Mutating a nanobody against a MazZ domain protein

The target is a dATP/dGTP diphosphohydrolase MazZ domain-containing protein from Bacteroidota, possibly just one domain of it.

Target sequence: MDIIALEKERLEWSLRTFTEATPMGSLQKAKEEIREIEEDITKNIKNPVEYADAIMCIFDVAARMGISAEEVMIAYEEKLTINMKRTWKKNSNNSYSHIKS

The site combines helical residues (K8, L11, E12, L15, R16, P23, M24, A63, R64, M65 and E71) with two loop stretches, T19 to T22 and G66 to S68. The binder is a nanobody of 116 residues.

Starting binder: EVQLVESGGGQVETGGSLRLSCQASGSTSSINLMAWFRQRPGKEREFVATISWDYGWTTYGSSVKGRFTISRDNAKSTVYLQMNSLKPEDTAVYYCYAIQVYSPSWGQGTQVTVSS

In silico complex, binder last:
């Protein structure tokens, strides 16, 4: 299963189906999907569909800003490499932030 | 606000070629994508092709893949649609489309007629 090929199919479908959609509109939808994930976490519900919905929304935002899924995944790989070399500190909410030099 | 003006429509015989142009004006620096849609007689508007403004990647509708090519000239704020191997079912009004952060913009359309 190739995420780049899937995203090309999804974008073509999204463009012909949602002709009035905008990057900002898709971002608001992404925020809603993230809120659904938060509710699932609070209830300890393990539902991969909400995560897939959020991922599709984020790719749609990028695409409608003129950034392809391929470009996102290249940046993902580069950023992963960078982050693995960074030093991190724990925040009070149990997330982590990198220490700037 | 962006204004879009299509040109290059007309009549052409089956198997022929035609090139459409769409020139953008106004606040063109905020364009993210440009695209072509078409509306065939009695049908809903359908997606034809899109190109990202900065990076130049493209996506095509299945009915035109391999026959149509979208391209752009950022210096002229213009997008093109090269239509080859035209068929009668390609007869439609072709609309230029641009997407910005908060709203899309549509051109007024240009008629393409493909005769048998």
């Amino acid at each position: 299963m190739d995420i780049i090929a899937l995203e090309k199919e999804r974008l073509e479908w999204s463009l012909r189906t949602f002709t009035e959609a905008t990057p900002m509109g898709s971002l608001q939808k992404a925020k809603e999907e993230i809120r659904e994930i938060e509710e699932d976490i609070t209830k300890n519900i393990k539902n991969p569909v909400e995560y897939a919905d959020a991922i599709m929304c984020i790719f749609d935002v990028a695409a409608r800003m003129g950034i392809s899924a391929e470009e996102v995944m290249i940046a993902y790989e580069e950023k992963l490499t960078i982050n693995m070399k960074r030093t991190w500190k724990k925040n009070s909410n149990n997330s982590y932030s990198h220490i700037k030099s | 606000e962006v204004q879009l003006v299509e040109s290059g429509g007309g009549q052409v015989e089956t198997g022929g070629s035609l090139r459409l142009s769409c020139q953008a004006s106004g606040s063109t620096s905020s364009i993210n994508l440009m695209a072509w849609f078409r509306q065939r007689p009695g049908k809903e508007r359908e997606f034809v092709a899109t190109i990202s403004w900065d990076y130049g990647w493209t996506t095509y509708g299945s009915s035109v893949k391999g026959r149509f090519t979208i391209s752009r000239d950022n210096a002229k704020s213009t997008v093109y649609l090269q239509m080859n191997s035209l068929k009668p079912e390609d007869t439609a009004v072709y609309y230029c489309y641009a997407i910005q952060v908060y709203s899309p913009s549509w051109g007024q359309g240009t008629q393409v007629t493909v005769s048998s």

Numbering is sequential along each chain, with no antibody scheme. Every structure and outcome here comes from computational prediction, and none is measured. Each trial mutates the parent, meaning the best design so far.

1. Q: If you try P104G in the binder, what outcome would you predict? A: Essentially no change, and the parent stays. In CDR3, proline rests against target E20, whereas glycine only grazes T22. Binder W106 loses its packing with target T19, while binder S52 gains a hydrogen bond to the target's G66 backbone. The proline ring appears dispensable.

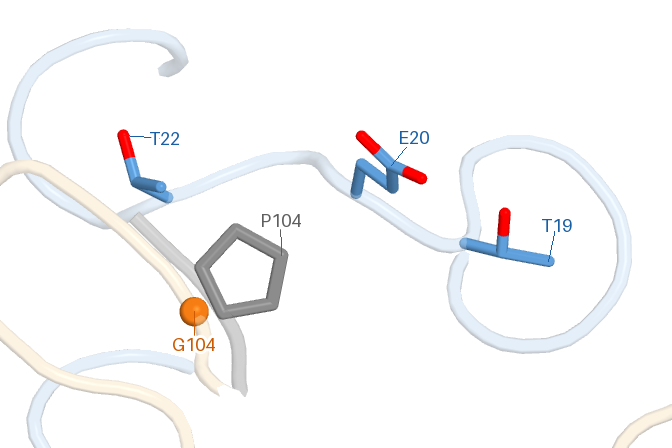
P104G near target T19, E20 and T22, with the old side chain gray, the new one orange and target residues blue, as in all close-ups. These views use one predicted model apiece and draw its polar contacts as dashes; a bond that most other predictions lack is treated as absent in the text.

2. Q: Is the binder expected to bind better or worse after L33N, Y97G and Y102K? A: Worse, so the parent stays. In the parent, L33 in CDR1 touches target G66, while in CDR3, Y97 hydrogen-bonds to the target's T19 backbone and Y102 lies against M24. The variant cannot be placed reliably on the target. Three large, mostly nonpolar side chains go at once, so none can be singled out.

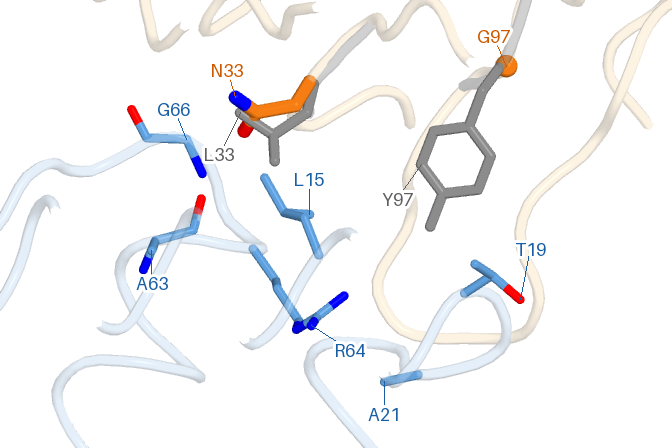
L33N and Y97G, overlaid on the parent's pose, with target L15, T19, A63, R64 and G66.

3. Q: Does W57F improve predicted binding? A: No, it makes it worse, and is dropped. This CDR2 tryptophan spans target L11, G66, I67 and S68 and hydrogen-bonds to the G66 backbone. Phenylalanine is smaller and lacks the ring NH that can donate such a bond. Either difference could matter, though the variant's pose is too uncertain to tell.

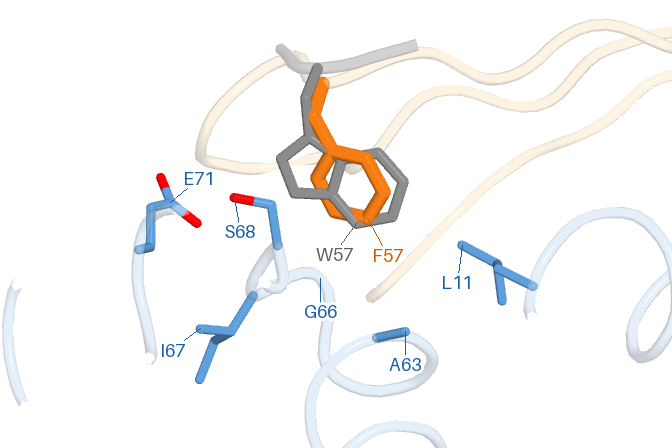
W57F beside target L11, G66, I67 and S68.

4. Q: What's the computed verdict on N32Y? A: Unfavorable, with weaker binding predicted, so the parent stays. The CDR1 asparagine sits against target M65. A tyrosine ring may be awkward to accommodate this close to the target, but no dependable pose emerges to test that idea.

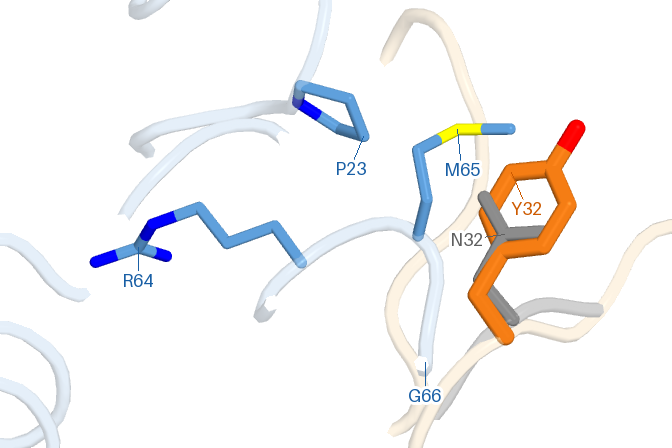
N32Y beside target P23, R64, M65 and G66.

5. Q: Any predicted binding benefit from V101I? A: No benefit and no harm, and the parent is kept. In CDR3, both residues lie against target M24 and share a backbone-to-backbone hydrogen bond with it. Isoleucine loses a further bond from its backbone to target T22. The retained backbone pairing may matter more than one extra carbon.

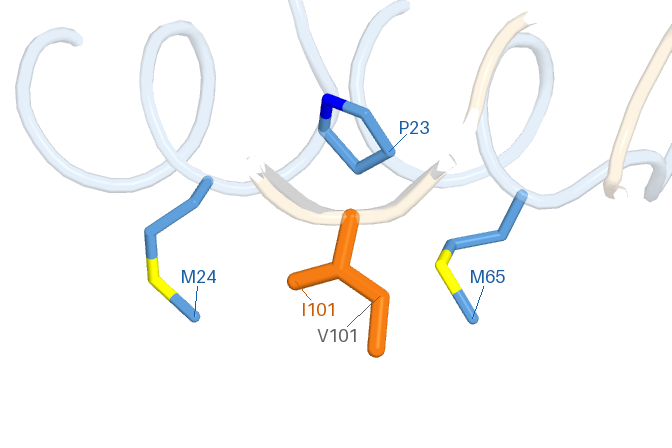
V101I with target P23, M24 and M65.

6. Q: Should I prioritize T59L when choosing which binders to make? A: Yes, predicted binding rises sharply, and this becomes the parent. The CDR2 threonine only skims target K8, L11 and E12, while leucine settles against all three. Its longer, nonpolar side chain probably reaches both L11 and the hydrocarbon stems of the charged residues on this helix.

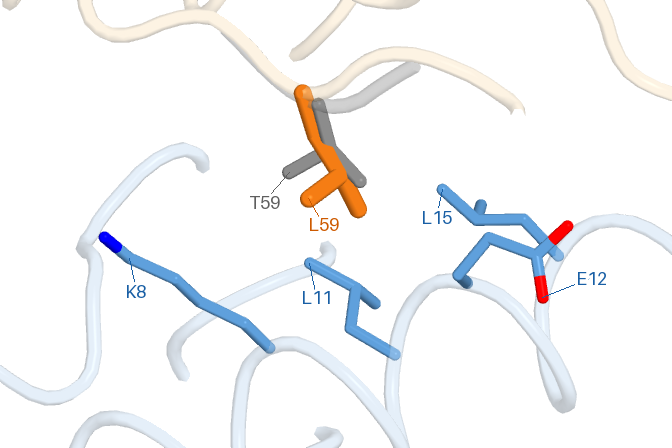
T59L facing target K8, L11, E12 and L15.

7. Q: What would you anticipate from L33D? A: A steep decline in predicted binding, so the parent stays. Leucine contacts target G66, close to L15 and A63, and the aspartate variant has no trustworthy placement. Burying a negative charge in these largely nonpolar surroundings is probably costly.

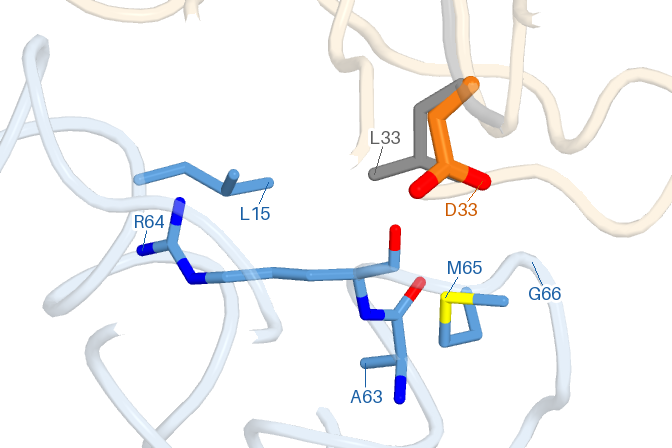
L33D with target L15, A63, R64, M65 and G66.

8. Q: Would the binder fare better or worse after Y97P? A: Worse, by prediction, and the mutation is dropped. Tyrosine hydrogen-bonds to the target's T19 backbone, but proline makes no lasting contact. Binder I99 also lets go of target P23 and R64, and binder W106 stops resting on T19. Tyrosine's reach may help seat this whole region, and proline could also distort the base of CDR3.

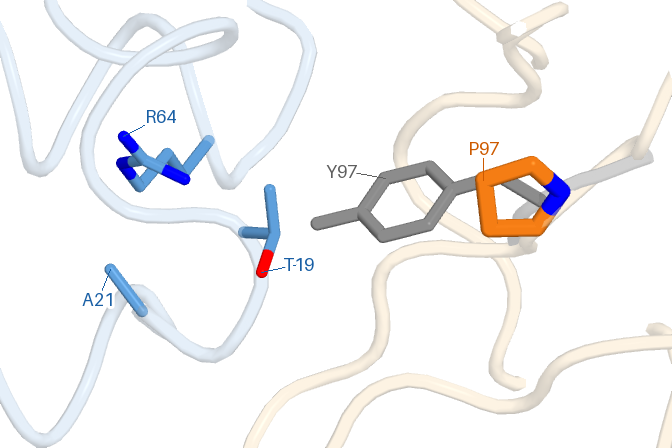
Y97P with target T19, A21 and R64.

9. Q: Does L33F improve modelled binding? A: No, it weakens it, and the parent stays. Phenylalanine trades leucine's contact with target G66 for L15 and R64. Meanwhile binder T50 loses target L15, and binder I99 loses R64 while gaining T22. The ring seems to displace its neighbors, which suggests that size and shape matter here along with hydrophobicity.

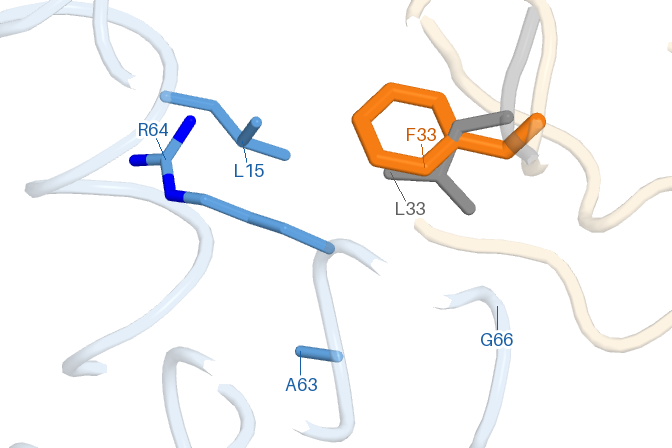
L33F among target L15, A63, R64 and G66.

10. Q: What's the verdict on L59G? A: Strongly unfavorable, with much weaker binding predicted, so leucine stays. Its contacts with target K8, L11 and E12 shrink to a faint touch on E12. CDR1 suffers too: binder L33 loses target G66, and binder N32 loses a hydrogen bond that it makes to the R64 backbone in this parent. Leucine may therefore steady the binder beyond its own patch.

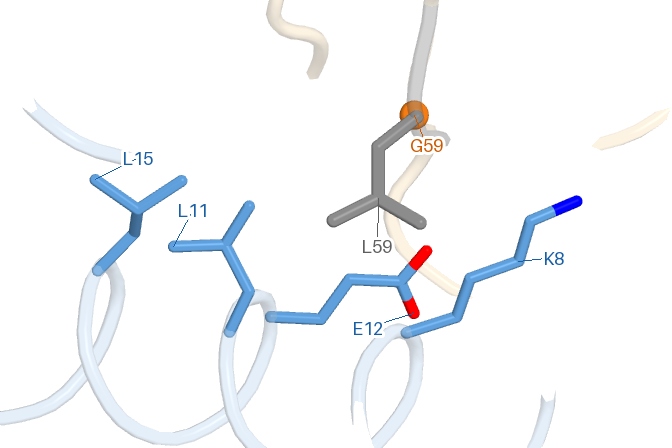
L59G facing target K8, L11, E12 and L15.

11. Q: Any benefit from combining L33F, W57F and P104H? A: None. The set is a large predicted liability and is discarded. It alters the residues meeting target G66, the patch of L11 and G66 to S68, and E20, respectively, and leaves the binder's position uncertain. Each phenylalanine mutation does harm alone, so this says little about histidine.

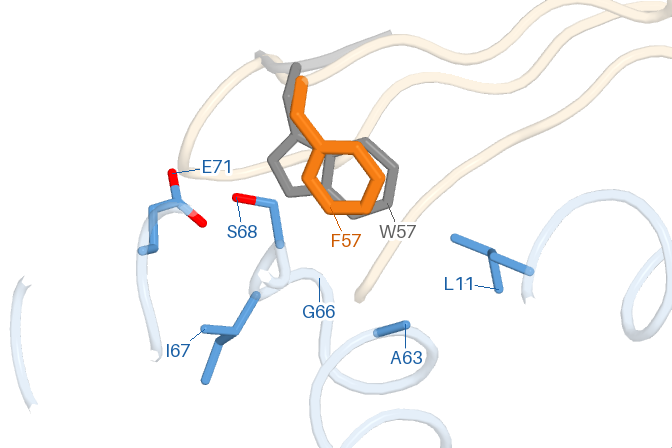
W57F from this variant, with target L11, G66, I67 and S68.

12. Q: Should I prioritize P104V? A: Yes, predicted binding rises greatly, and this is the new parent. Valine leans on target E20 just as proline does. Binder V101 gains contact with target M65, while binder N32 loses its bond to the R64 backbone. These small shifts do not explain so large a gain. Valine may relax CDR3 while keeping the E20 contact, which glycine gives up in trial 1.

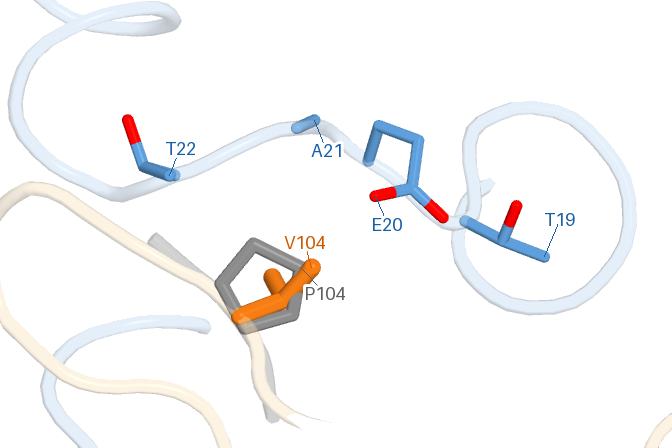
P104V beside target T19, E20, A21 and T22.

13. Q: If you try N32T, W57F and V104H together, what would you expect? A: A large decline in predicted binding, so the parent stays. Threonine keeps target M65 and adds a hydrogen bond to the R64 backbone, and histidine still meets E20. Phenylalanine touches the same residues as tryptophan but lacks the bond to G66. Binder L33 also loses target G66, and binder W106 loses its bond to E20. W57F is a suspect given trial 3, although its share is unknown.

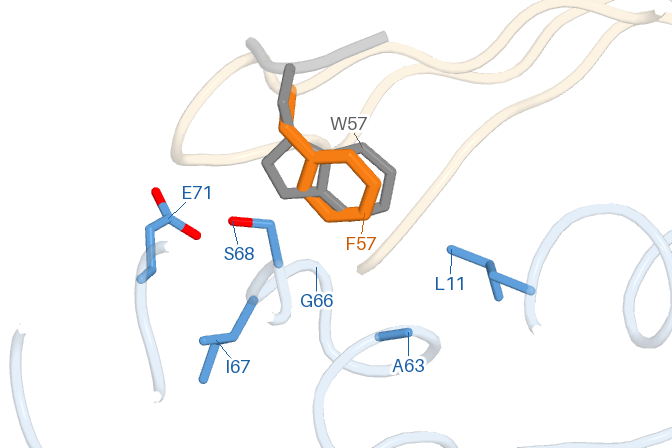
W57F from this variant, facing target L11, G66, I67 and S68.

14. Q: Is binding predicted to be better or worse after N32G, Y55R and V101P? A: Better, and all three enter the parent. In CDR2, arginine keeps tyrosine's contact with target E71, adds a salt bridge to it and reaches I67. Glycine gives up firm contact with M65 and only brushes R64 to G66. Proline loses side-chain contact with M24 but retains M65 and the backbone bond to M24. Binder L33 moves from target G66 to L15, A63 and R64. Charge pairing and a reseated CDR1 are both plausible causes, but no mutation is tested alone.

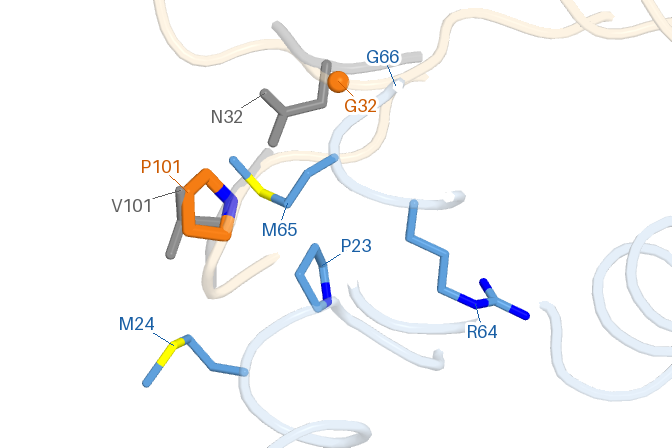
V101P and N32G with target P23, M24, R64, M65 and G66.

15. Q: Do G32Y, L59V and S103Q improve predicted binding? A: No, they make it far worse, and are dropped. Tyrosine presses against target P23, R64 and M65, where glycine makes only light contact. Valine keeps E12 but loses leucine's contact with L11, and position 103 in CDR3 skims T22 either way. Binder L33 loses target L15 and A63, and binder S52 loses its bond to the G66 backbone. Crowding at 32 and short reach at 59 both fit earlier trials, but cannot be separated here.

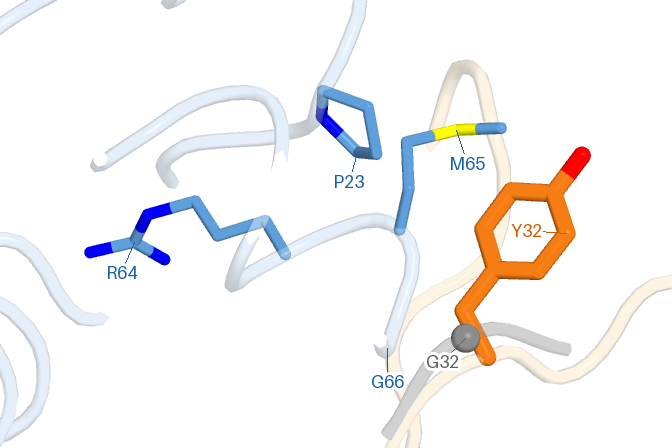
G32Y against target P23, R64, M65 and G66.

16. Q: What's the verdict on R55Y, W57H and Y97S? A: Very unfavorable in the prediction, so the parent stays. Tyrosine at 55 still touches target E71 but forfeits the salt bridge and I67. Histidine keeps S68 and hydrogen-bonds to E71, abandoning tryptophan's contacts with L11, G66 and I67. Serine makes neither of tyrosine's contacts with T19, the packing or the backbone bond. Binder S52 loses its bond to target G66, and binder I99 loses R64. With so much lost, the blame cannot be divided.

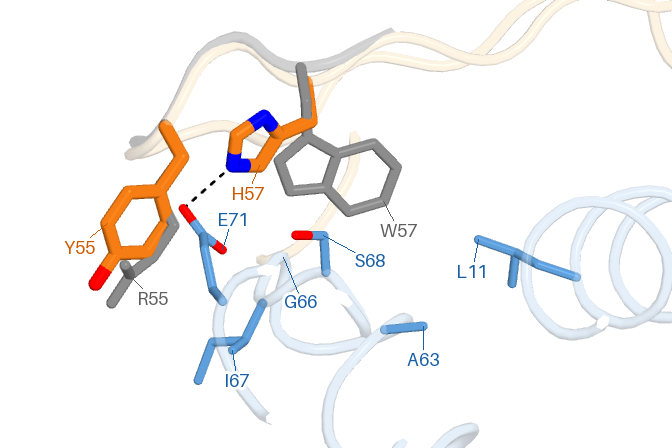
W57H and R55Y with target L11, G66, I67, S68 and E71.

17. Q: Any binding benefit from L59R? A: None. It is a severe predicted liability, and leucine stays. In this parent, leucine rests on target L11 and E12. Arginine could in principle pair with E12, yet the variant has no reliable pose. A long, charged side chain probably suits the L11 patch poorly, and nearby K8 may repel it.

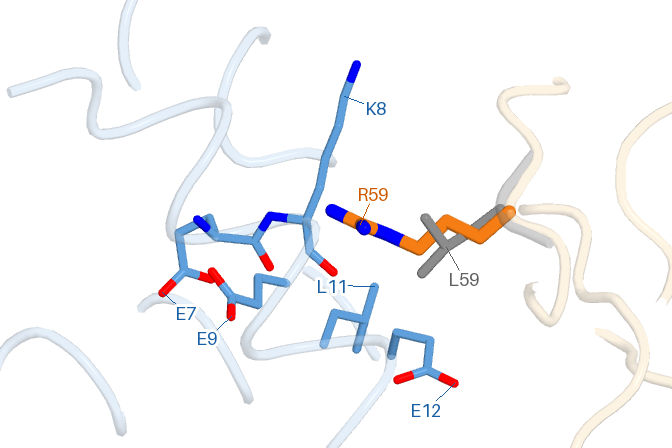
L59R, overlaid on the parent's pose, with target E7, K8, E9, L11 and E12.

18. Q: Should I prioritize Y102R? A: There is no particular reason to, as predicted binding is about unchanged, and the parent is kept. Both side chains lie against target M24, arginine presumably using its hydrocarbon stem. An aromatic ring seems unnecessary here, which hints that Y102K is not the main problem in trial 2.

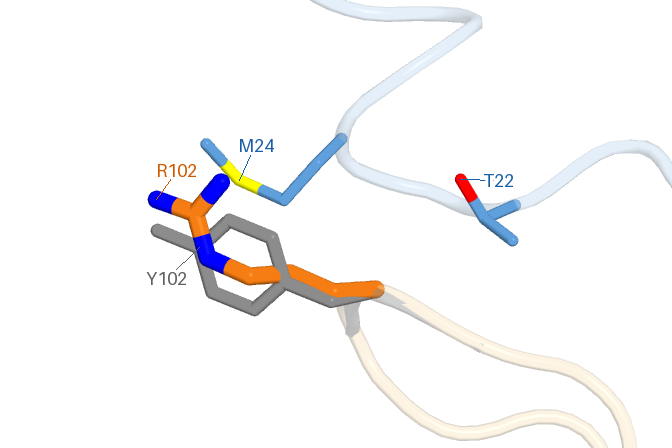
Y102R beside target T22 and M24.

19. Q: If you try T28V, what outcome would you anticipate? A: Essentially no change in predicted binding, so the parent stays. Neither residue at this CDR1 position holds a contact with the target. Swapping a hydroxyl for a methyl away from the interface would be expected to do little.

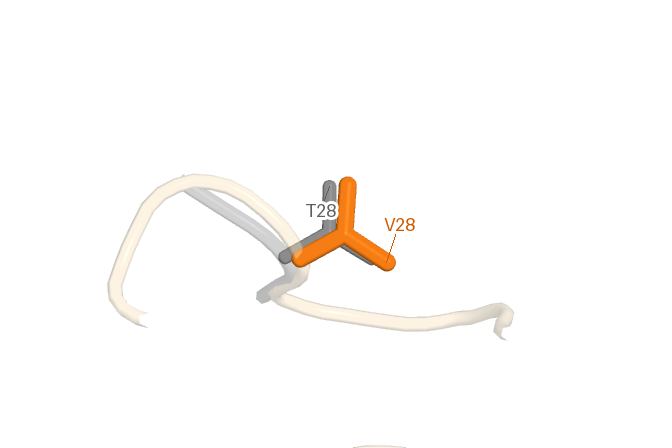
T28V, with no target residue close enough to be drawn.

The best design comes from trial 14 and carries N32G, Y55R, T59L, V101P and P104V. Its modelled interface is confident, and it is predicted to bind far better than the starting design.

Final binder: EVQLVESGGGQVETGGSLRLSCQASGSTSSIGLMAWFRQRPGKEREFVATISWDRGWTLYGSSVKGRFTISRDNAKSTVYLQMNSLKPEDTAVYYCYAIQPYSVSWGQGTQVTVSS

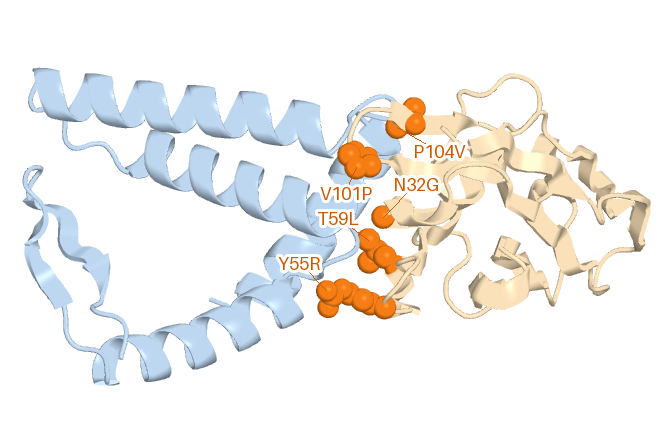
The whole final complex, with the target pale blue, the binder pale orange and side chains that differ from the start as orange spheres.

What does this target want from a binder? The predictions favor well-fitted nonpolar side chains, supported by hydrogen bonds to the target's backbone. The clearest choices are leucine at binder position 59 against target L11 and E12, leucine at 33 against L15, A63 and R64, and valine at 104 against E20. They also favor keeping binder W57, which covers target L11 and G66 to S68 and bonds to the G66 backbone, and binder Y97, which bonds to the T19 backbone.

Binder R55, paired with target E71, is favored as part of a set with G32 and P101. Binder F37, F47, T50, S52, I99 and W106 also contact the target but are never varied, so their preferences are unknown. There appears to be some freedom at 28, 101 and 102, although every residue tried at 101 keeps the backbone bond to target M24.

The predictions argue against tyrosine at 32, aspartate or phenylalanine at 33, a smaller ring at 57, a short or positively charged residue at 59, and proline at 97. Added bulk appears useful where it fills a gap without pushing neighboring residues off the target.